# A nanobody against an Enterobacterales regulatory protein

The target was a regulatory protein from Enterobacterales, possibly a single domain of it.

Target sequence: MKRETQKEHNGSFAPDSKEPVINRIFKLVDRYRSRNEAAKAWGININTLQNYYKRKDLSPVPRKTLLEKIAQCEGVSLEWLQTGEGKNQK

Starting nanobody: QVQLQESGGGLVQPGGSLRLSCAASGSIAGAGLVGWYRQAPGKQREPVAISSSDGETDYAEPVKGRFTISRDNAQNKVYLQMNSLKPEDTAVYYCWLDFQEYDSESWGQGTQVTVSS

All structures and changes in binding described here were computed from modelled interfaces, not measured. Residues are numbered sequentially along each chain rather than by an antibody scheme, and mutations always refer to the nanobody.

The starting design sat against a helical patch of the target, from Asn47 to Leu58, and the neighbouring loop residue Pro60. In CDR1, Leu33 lay against the target's Asn51, Lys54 and Arg55. In CDR2, Ile50 packed against the target's Arg55 and Leu58, and framework Pro47 also met that leucine. The nanobody's Glu56 and Asp58 both formed salt bridges with target Arg55; Glu56 also hydrogen-bonded to target Tyr52, while Asp58 rested on target Leu58 and Pro60.

In CDR3, Trp96 and Asp98 packed against the target's Lys54, the aspartate adding a salt bridge, and Gln100 touched the target's Asn47 and Asn51.

## Variant 1: D58N and D103N

D58N with D103N ranked better than the start and became the running best. The nanobody's Asn58 replaced the salt bridge to target Arg55 with a hydrogen bond and still packed against target Leu58 and Pro60. Position 103 had no steady contact either way, but Gln100 gained a hydrogen bond to target Asn51. A neutral amide may suit a partly nonpolar spot, although neither mutation can be credited alone.

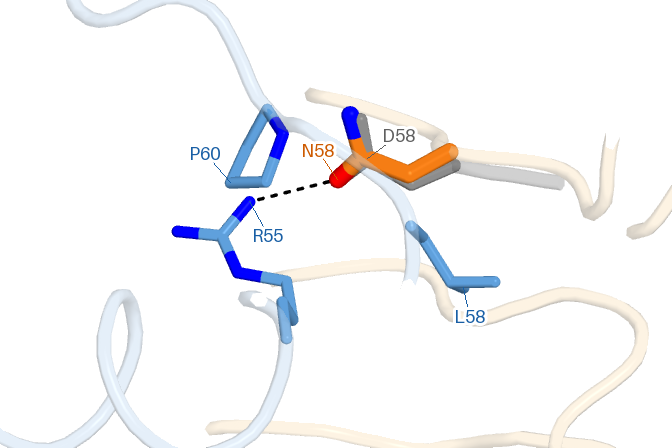
D58N beside target Arg55, Leu58 and Pro60, with the old side chain gray, the new one orange and target residues blue. Each close-up shows one of several predicted models, with close polar atoms joined by dashes; the discussion ignores those that don't recur across predictions.

## Variant 2: D98E and Q100D

Combining D98E and Q100D lowered predicted affinity. The nanobody's Glu98 kept the packing and salt bridge with target Lys54, and Asp100 still touched target Asn47 and hydrogen-bonded to target Asn51. These preserved contacts do not explain the loss.

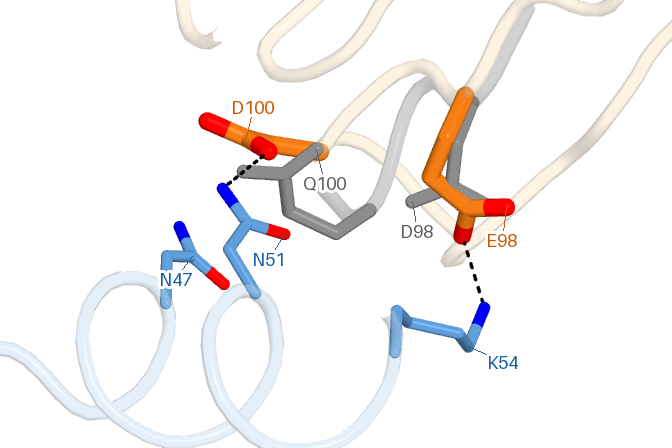
D98E and Q100D with target Asn47, Asn51 and Lys54.

## Variant 3: I50T

I50T alone ranked far worse, and the nanobody could no longer be placed reliably. Its isoleucine had packed against target Arg55 and Leu58. Threonine is also branched, but smaller and polar, so it probably covered the leucine and the arginine's hydrocarbon stem poorly.

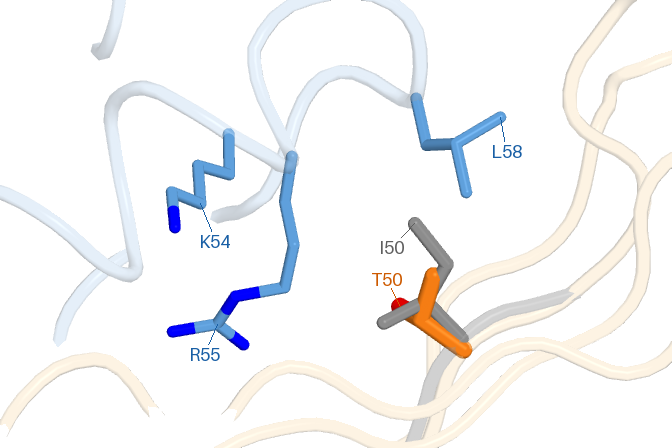
I50T laid onto the earlier pose, near target Lys54, Arg55 and Leu58.

## Variant 4: Y59L and D98N

Y59L with D98N was predicted to be tolerated, ranking about level with the running best, which stayed in place. Nanobody position 59 only grazed target Leu58 with either side chain. Asn98 still packed against target Lys54 but lost the salt bridge, which the nanobody's Glu105 now supplied. Gln100 lost its hydrogen bond to target Asn51. The charge at 98 therefore looked dispensable, perhaps because another acid could substitute.

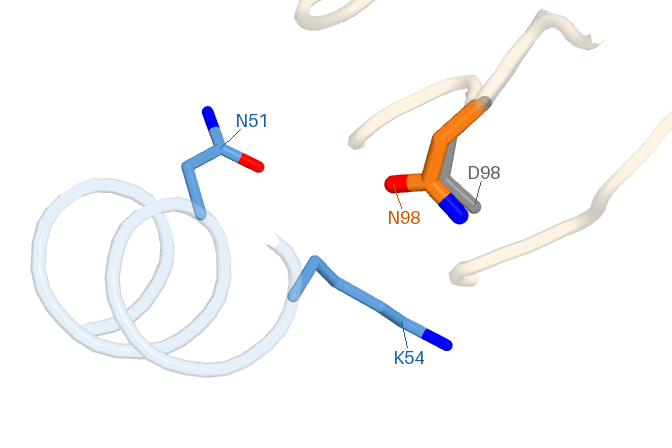
D98N with target Asn51 and Lys54.

## Variant 5: G32D and N58T

The variant carrying G32D and N58T was predicted to bind far more weakly. The nanobody's Thr58 retained packing against target Leu58 and Pro60 but lost the hydrogen bond to target Arg55. Asp32 brushed target Asn47 and Asn51, where glycine had brushed only the latter. A new salt bridge from Glu56 to target Arg63 did not compensate. Either the lost bond or the replacement of a flexible glycine could have contributed.

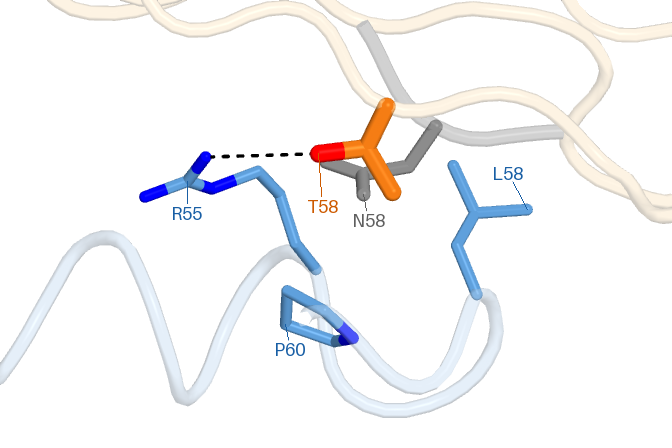
N58T with target Arg55, Leu58 and Pro60.

## Variant 6: G32D and N58E

Pairing G32D with N58E ranked worse than the running best. The nanobody's Glu58 formed a salt bridge with target Arg55 and packed against it, Leu58 and Pro60, while Asp32 made only glancing contact with target Asn51. Since this variant and the previous one shared G32D, the milder loss favored glutamate over threonine at 58, plausibly because it reached the arginine. The cost of G32D itself remained unknown.

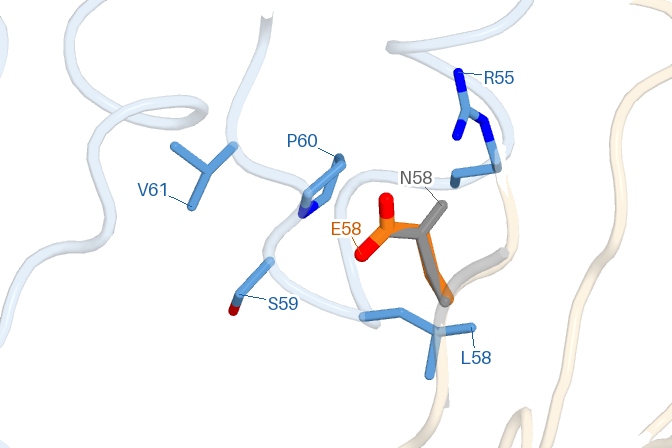
N58E with target Arg55, Leu58 and Pro60 and neighbouring residues.

## Variant 7: L33W and E56T

L33W and E56T together were predicted to be highly damaging, leaving no dependable binding pose. The nanobody's Leu33 had fitted against target Asn51, Lys54 and Arg55, where tryptophan may be too bulky. Threonine at 56 lacks the charge and reach with which glutamate had engaged target Arg55 and Tyr52. Either change could have been responsible.

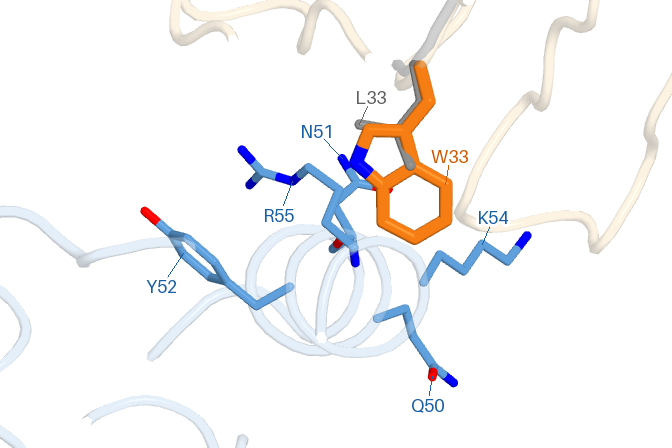
L33W laid onto the earlier pose, near target Asn51, Tyr52, Lys54 and Arg55.

## Variant 8: L33S and Y59R

With L33S and Y59R, the design ranked far worse and its placement became uncertain. Serine would remove most of the nonpolar surface that the nanobody's Leu33 had offered to target Asn51, Lys54 and Arg55. Arginine at the peripheral position 59 also brought positive charge near an already basic patch, so the cause was ambiguous.

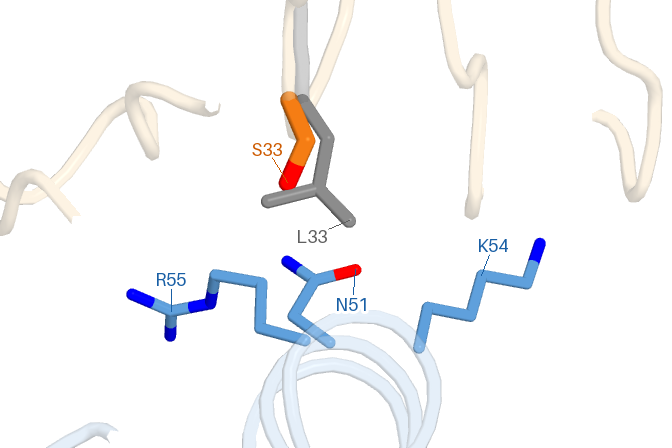
L33S laid onto the earlier pose, near target Asn51, Lys54 and Arg55.

## Variant 9: E56W

Predicted affinity fell sharply with E56W, and no convincing complex emerged. The nanobody's glutamate had supplied a salt bridge to target Arg55 and a hydrogen bond to target Tyr52. A large neutral ring cannot reproduce that pairing, and this single mutation showed the position to be sensitive in its own right.

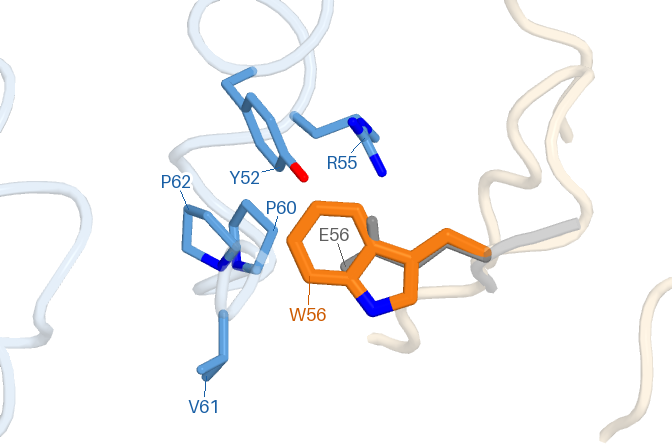
E56W laid onto the earlier pose, near target Tyr52, Arg55 and Pro60.

## Variant 10: I50T and Y59I

I50T combined with Y59I ranked far worse, without a trustworthy pose. I50T had already done this alone, presumably by weakening the packing against target Arg55 and Leu58. Isoleucine at nanobody position 59, where tyrosine had only skimmed target Leu58, offered no rescue.

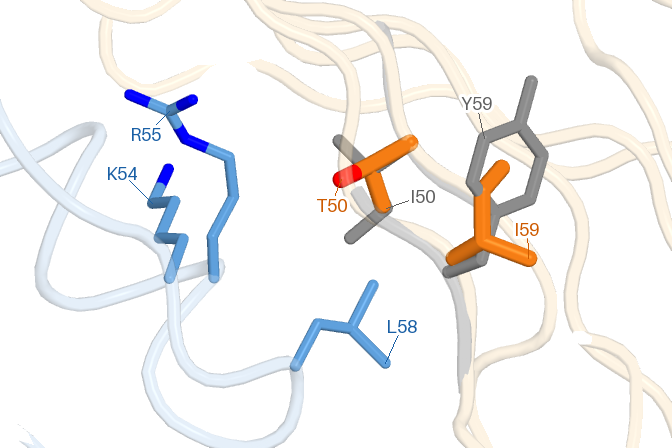
I50T and Y59I laid onto the earlier pose, near target Lys54, Arg55 and Leu58.

## Variant 11: L33N and D54E

The L33N and D54E variant was predicted to bind much more weakly, and its orientation was unresolved. The nanobody's Asp54 had made no steady contact, so suspicion fell mainly on position 33. Asparagine is close to leucine in size but polar, and may sit poorly against the hydrocarbon stems of target Lys54 and Arg55.

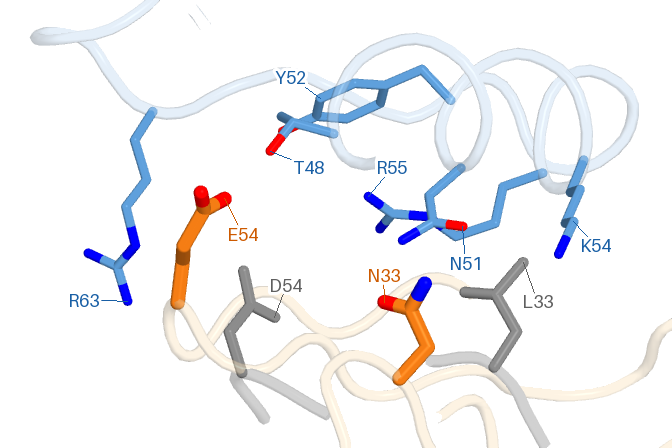
L33N and D54E with target residues including Asn51, Lys54, Arg55 and Arg63.

## Variant 12: I50L and Y59F

I50L with Y59F ranked worse. The nanobody's Leu50 still packed against target Arg55 and Leu58, and Phe59 grazed that leucine as tyrosine had. Farther away, Gln100 lost its packing against target Asn47. Retaining a hydrophobic side chain at 50 was compatible with the pose, but a different branching pattern may have shifted the fit.

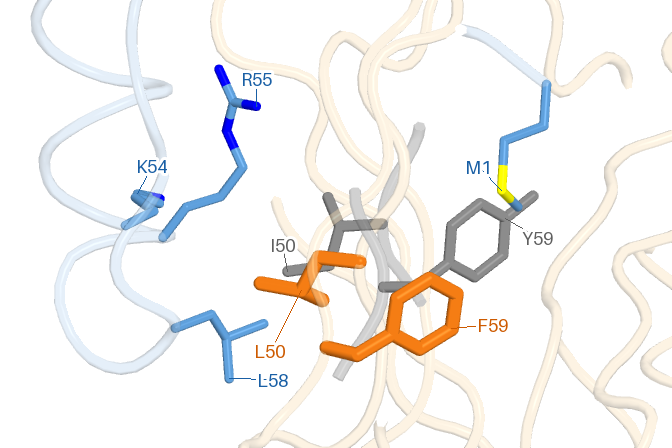
I50L and Y59F with target residues including Lys54, Arg55 and Leu58.

## Variant 13: E56H

On its own, E56H was predicted to be severely damaging and gave no reliable docking arrangement. Histidine can form hydrogen bonds, but cannot replace the nanobody glutamate's negative charge opposite target Arg55. Taken with E56W, this suggested that the site beside target Tyr52 and Arg55 favors a carboxylate.

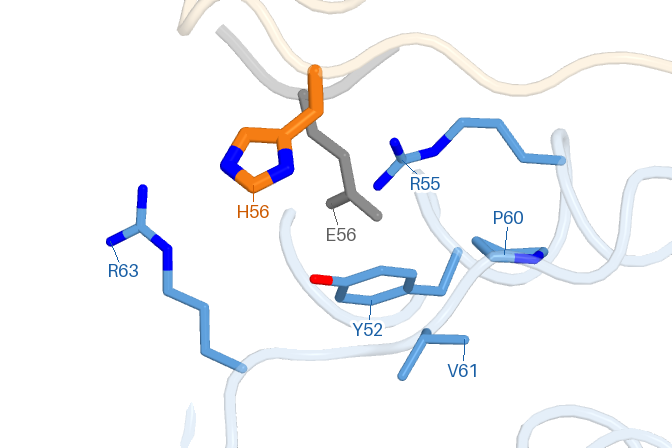
E56H with target residues including Tyr52, Arg55 and Arg63.

## Variant 14: L33F and Y59F

L33F with Y59F gave much lower predicted affinity and an ill-defined complex. Y59F had been compatible with a pose in variant 12, making L33F the likelier cause. Phenylalanine is hydrophobic, but its rigid ring may not fit where leucine met target Asn51, Lys54 and Arg55.

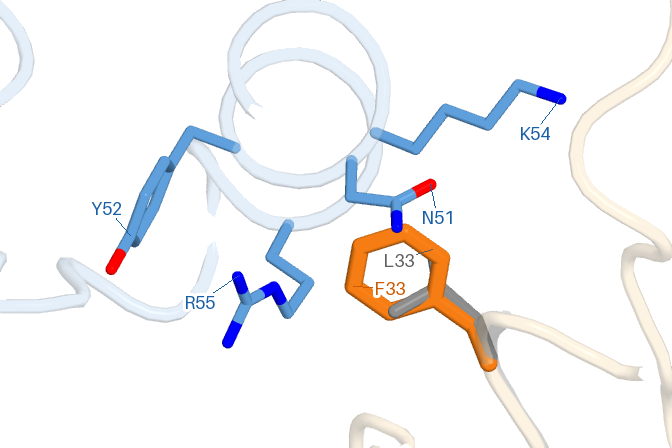
L33F laid onto the earlier pose, near target Asn51, Tyr52, Lys54 and Arg55.

## Variant 15: L33I and I50W

Together, L33I and I50W ranked far worse, with no settled position on the target. Both original nanobody residues had packed against target Arg55. Isoleucine moves the branch at 33 toward the backbone, while tryptophan adds considerable bulk near target Leu58, and either could have disrupted the fit.

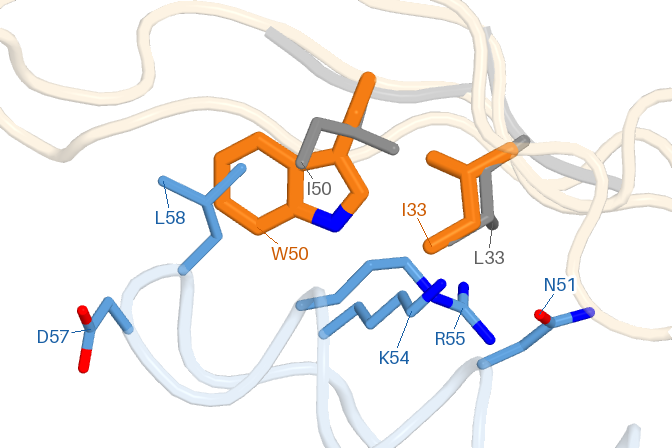
L33I and I50W laid onto the earlier pose, near target Asn51, Lys54, Arg55 and Leu58.

## Variant 16: E56P and E101Y

E56P with E101Y was predicted to bind far more weakly and could not be positioned with confidence. Proline removed the nanobody carboxylate that had engaged target Tyr52 and Arg55, and would also constrain the backbone. Glu101 had no steady contact, so the earlier results pointed to position 56.

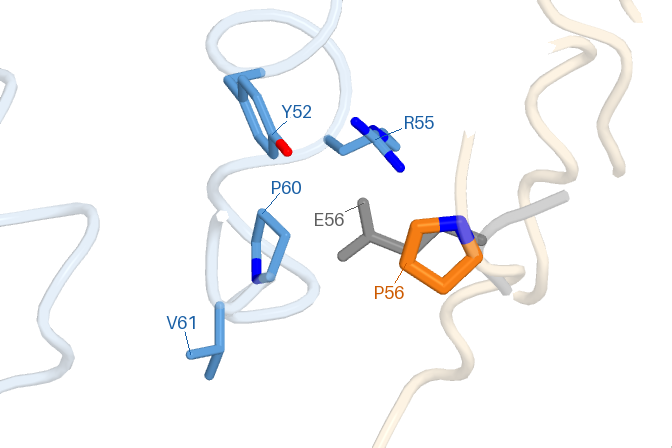
E56P with target Tyr52, Arg55, Pro60 and Val61.

## Variant 17: Q100N and E101Y

Q100N with E101Y was predicted to be advantageous, and both mutations entered the running best. The nanobody's shorter Asn100 preserved the packing against target Asn47 and the hydrogen bond to target Asn51. Tyr101, like the glutamate before it, made no steady contact. The contacts thus did not explain the gain or identify its source, but the result reinforced E56P as the likely problem in variant 16.

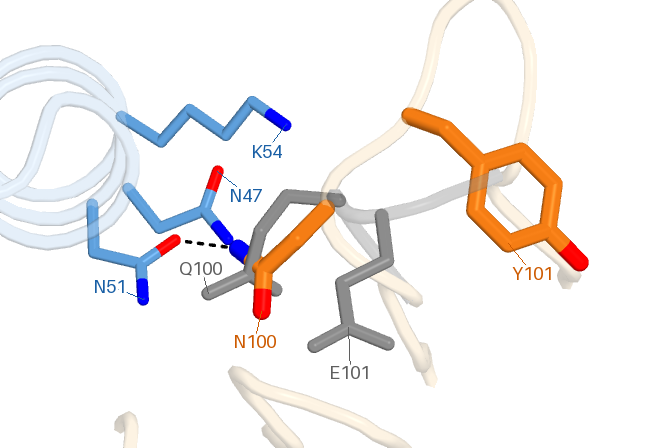
Q100N and E101Y with target Asn47, Asn51 and Lys54.

## Variant 18: S52K and Y59Q

S52K with Y59Q ranked far worse than the new running best and yielded no credible pose. The nanobody's Ser52 and Tyr59 had only lightly touched target Arg55 and Leu58, respectively. A long, positive lysine could crowd or repel the arginine, though a contribution from Y59Q could not be excluded.

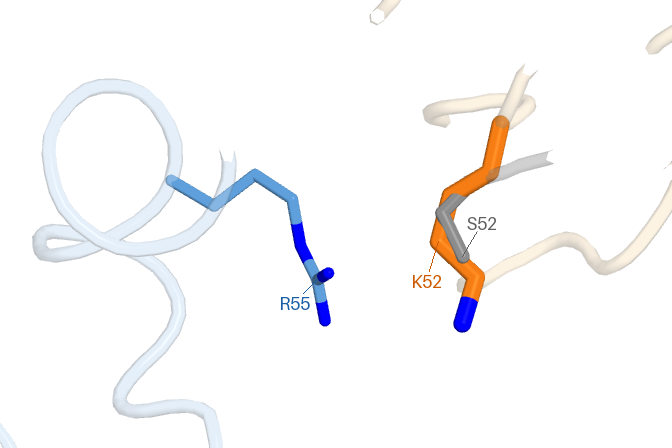
S52K with target Arg55.

## Variant 19: D98W

D98W alone was predicted to bind more tightly and was carried forward. The nanobody's Trp98 gave up the salt bridge to target Lys54, kept packing against it and gained a hydrogen bond to target Asn51. Trp96 also regained the packing against that lysine seen at the start. An indole offers both a broad face for a lysine stem and a hydrogen-bond donor, which plausibly outweighed the lost charge pair.

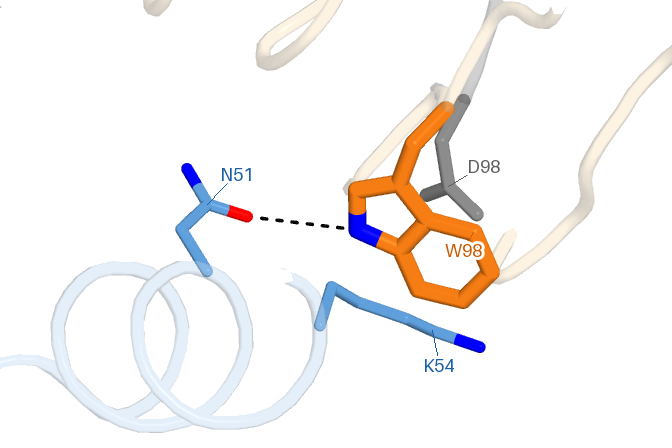
D98W with target Asn51 and Lys54.

## What the predictions favor for this target

The best design overall was variant 19, carrying D58N, D98W, Q100N, E101Y and D103N. It ranked far better than the start and had a confidently predicted interface.

Final nanobody: QVQLQESGGGLVQPGGSLRLSCAASGSIAGAGLVGWYRQAPGKQREPVAISSSDGETNYAEPVKGRFTISRDNAQNKVYLQMNSLKPEDTAVYYCWLWFNYYNSESWGQGTQVTVSS

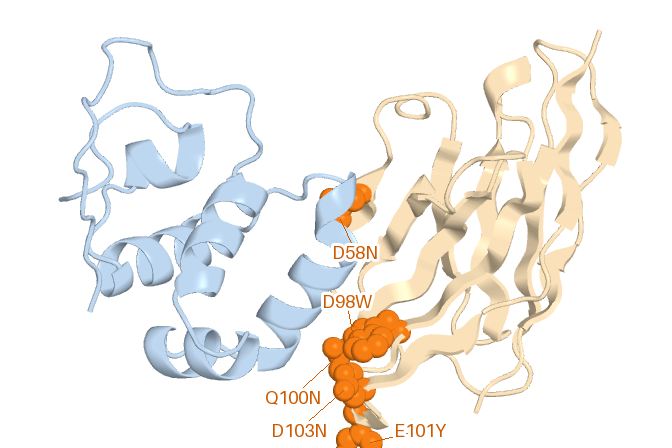
The final complex, with the target pale blue, the nanobody pale orange and side chains that differ from the start as orange spheres.

The predictions favored medium-sized aliphatic side chains against the target's Lys54, Arg55 and Leu58, namely the nanobody's Leu33 and Ile50, supported by the unvaried Pro47. They also favored keeping Glu56 opposite target Tyr52 and Arg55. Every variant altering 33, 50 or 56 ranked lower, although 33 was never changed alone.

Elsewhere, the preferred side chains were neutral and combined packing with hydrogen bonding. The nanobody's Asn58 served target Arg55, Leu58 and Pro60, and Asn100 served target Asn47 and Asn51. Trp98 joined Trp96 against target Lys54 while bonding to target Asn51.

The predictions argued against polar or bulky replacements at nanobody positions 33 and 50, against losing the carboxylate at 56 and, less certainly, against aspartate at 32 or positive charge at 52 and 59. Nor did they support simply adding acids to match this basic patch: the final design had shed four while keeping Glu56.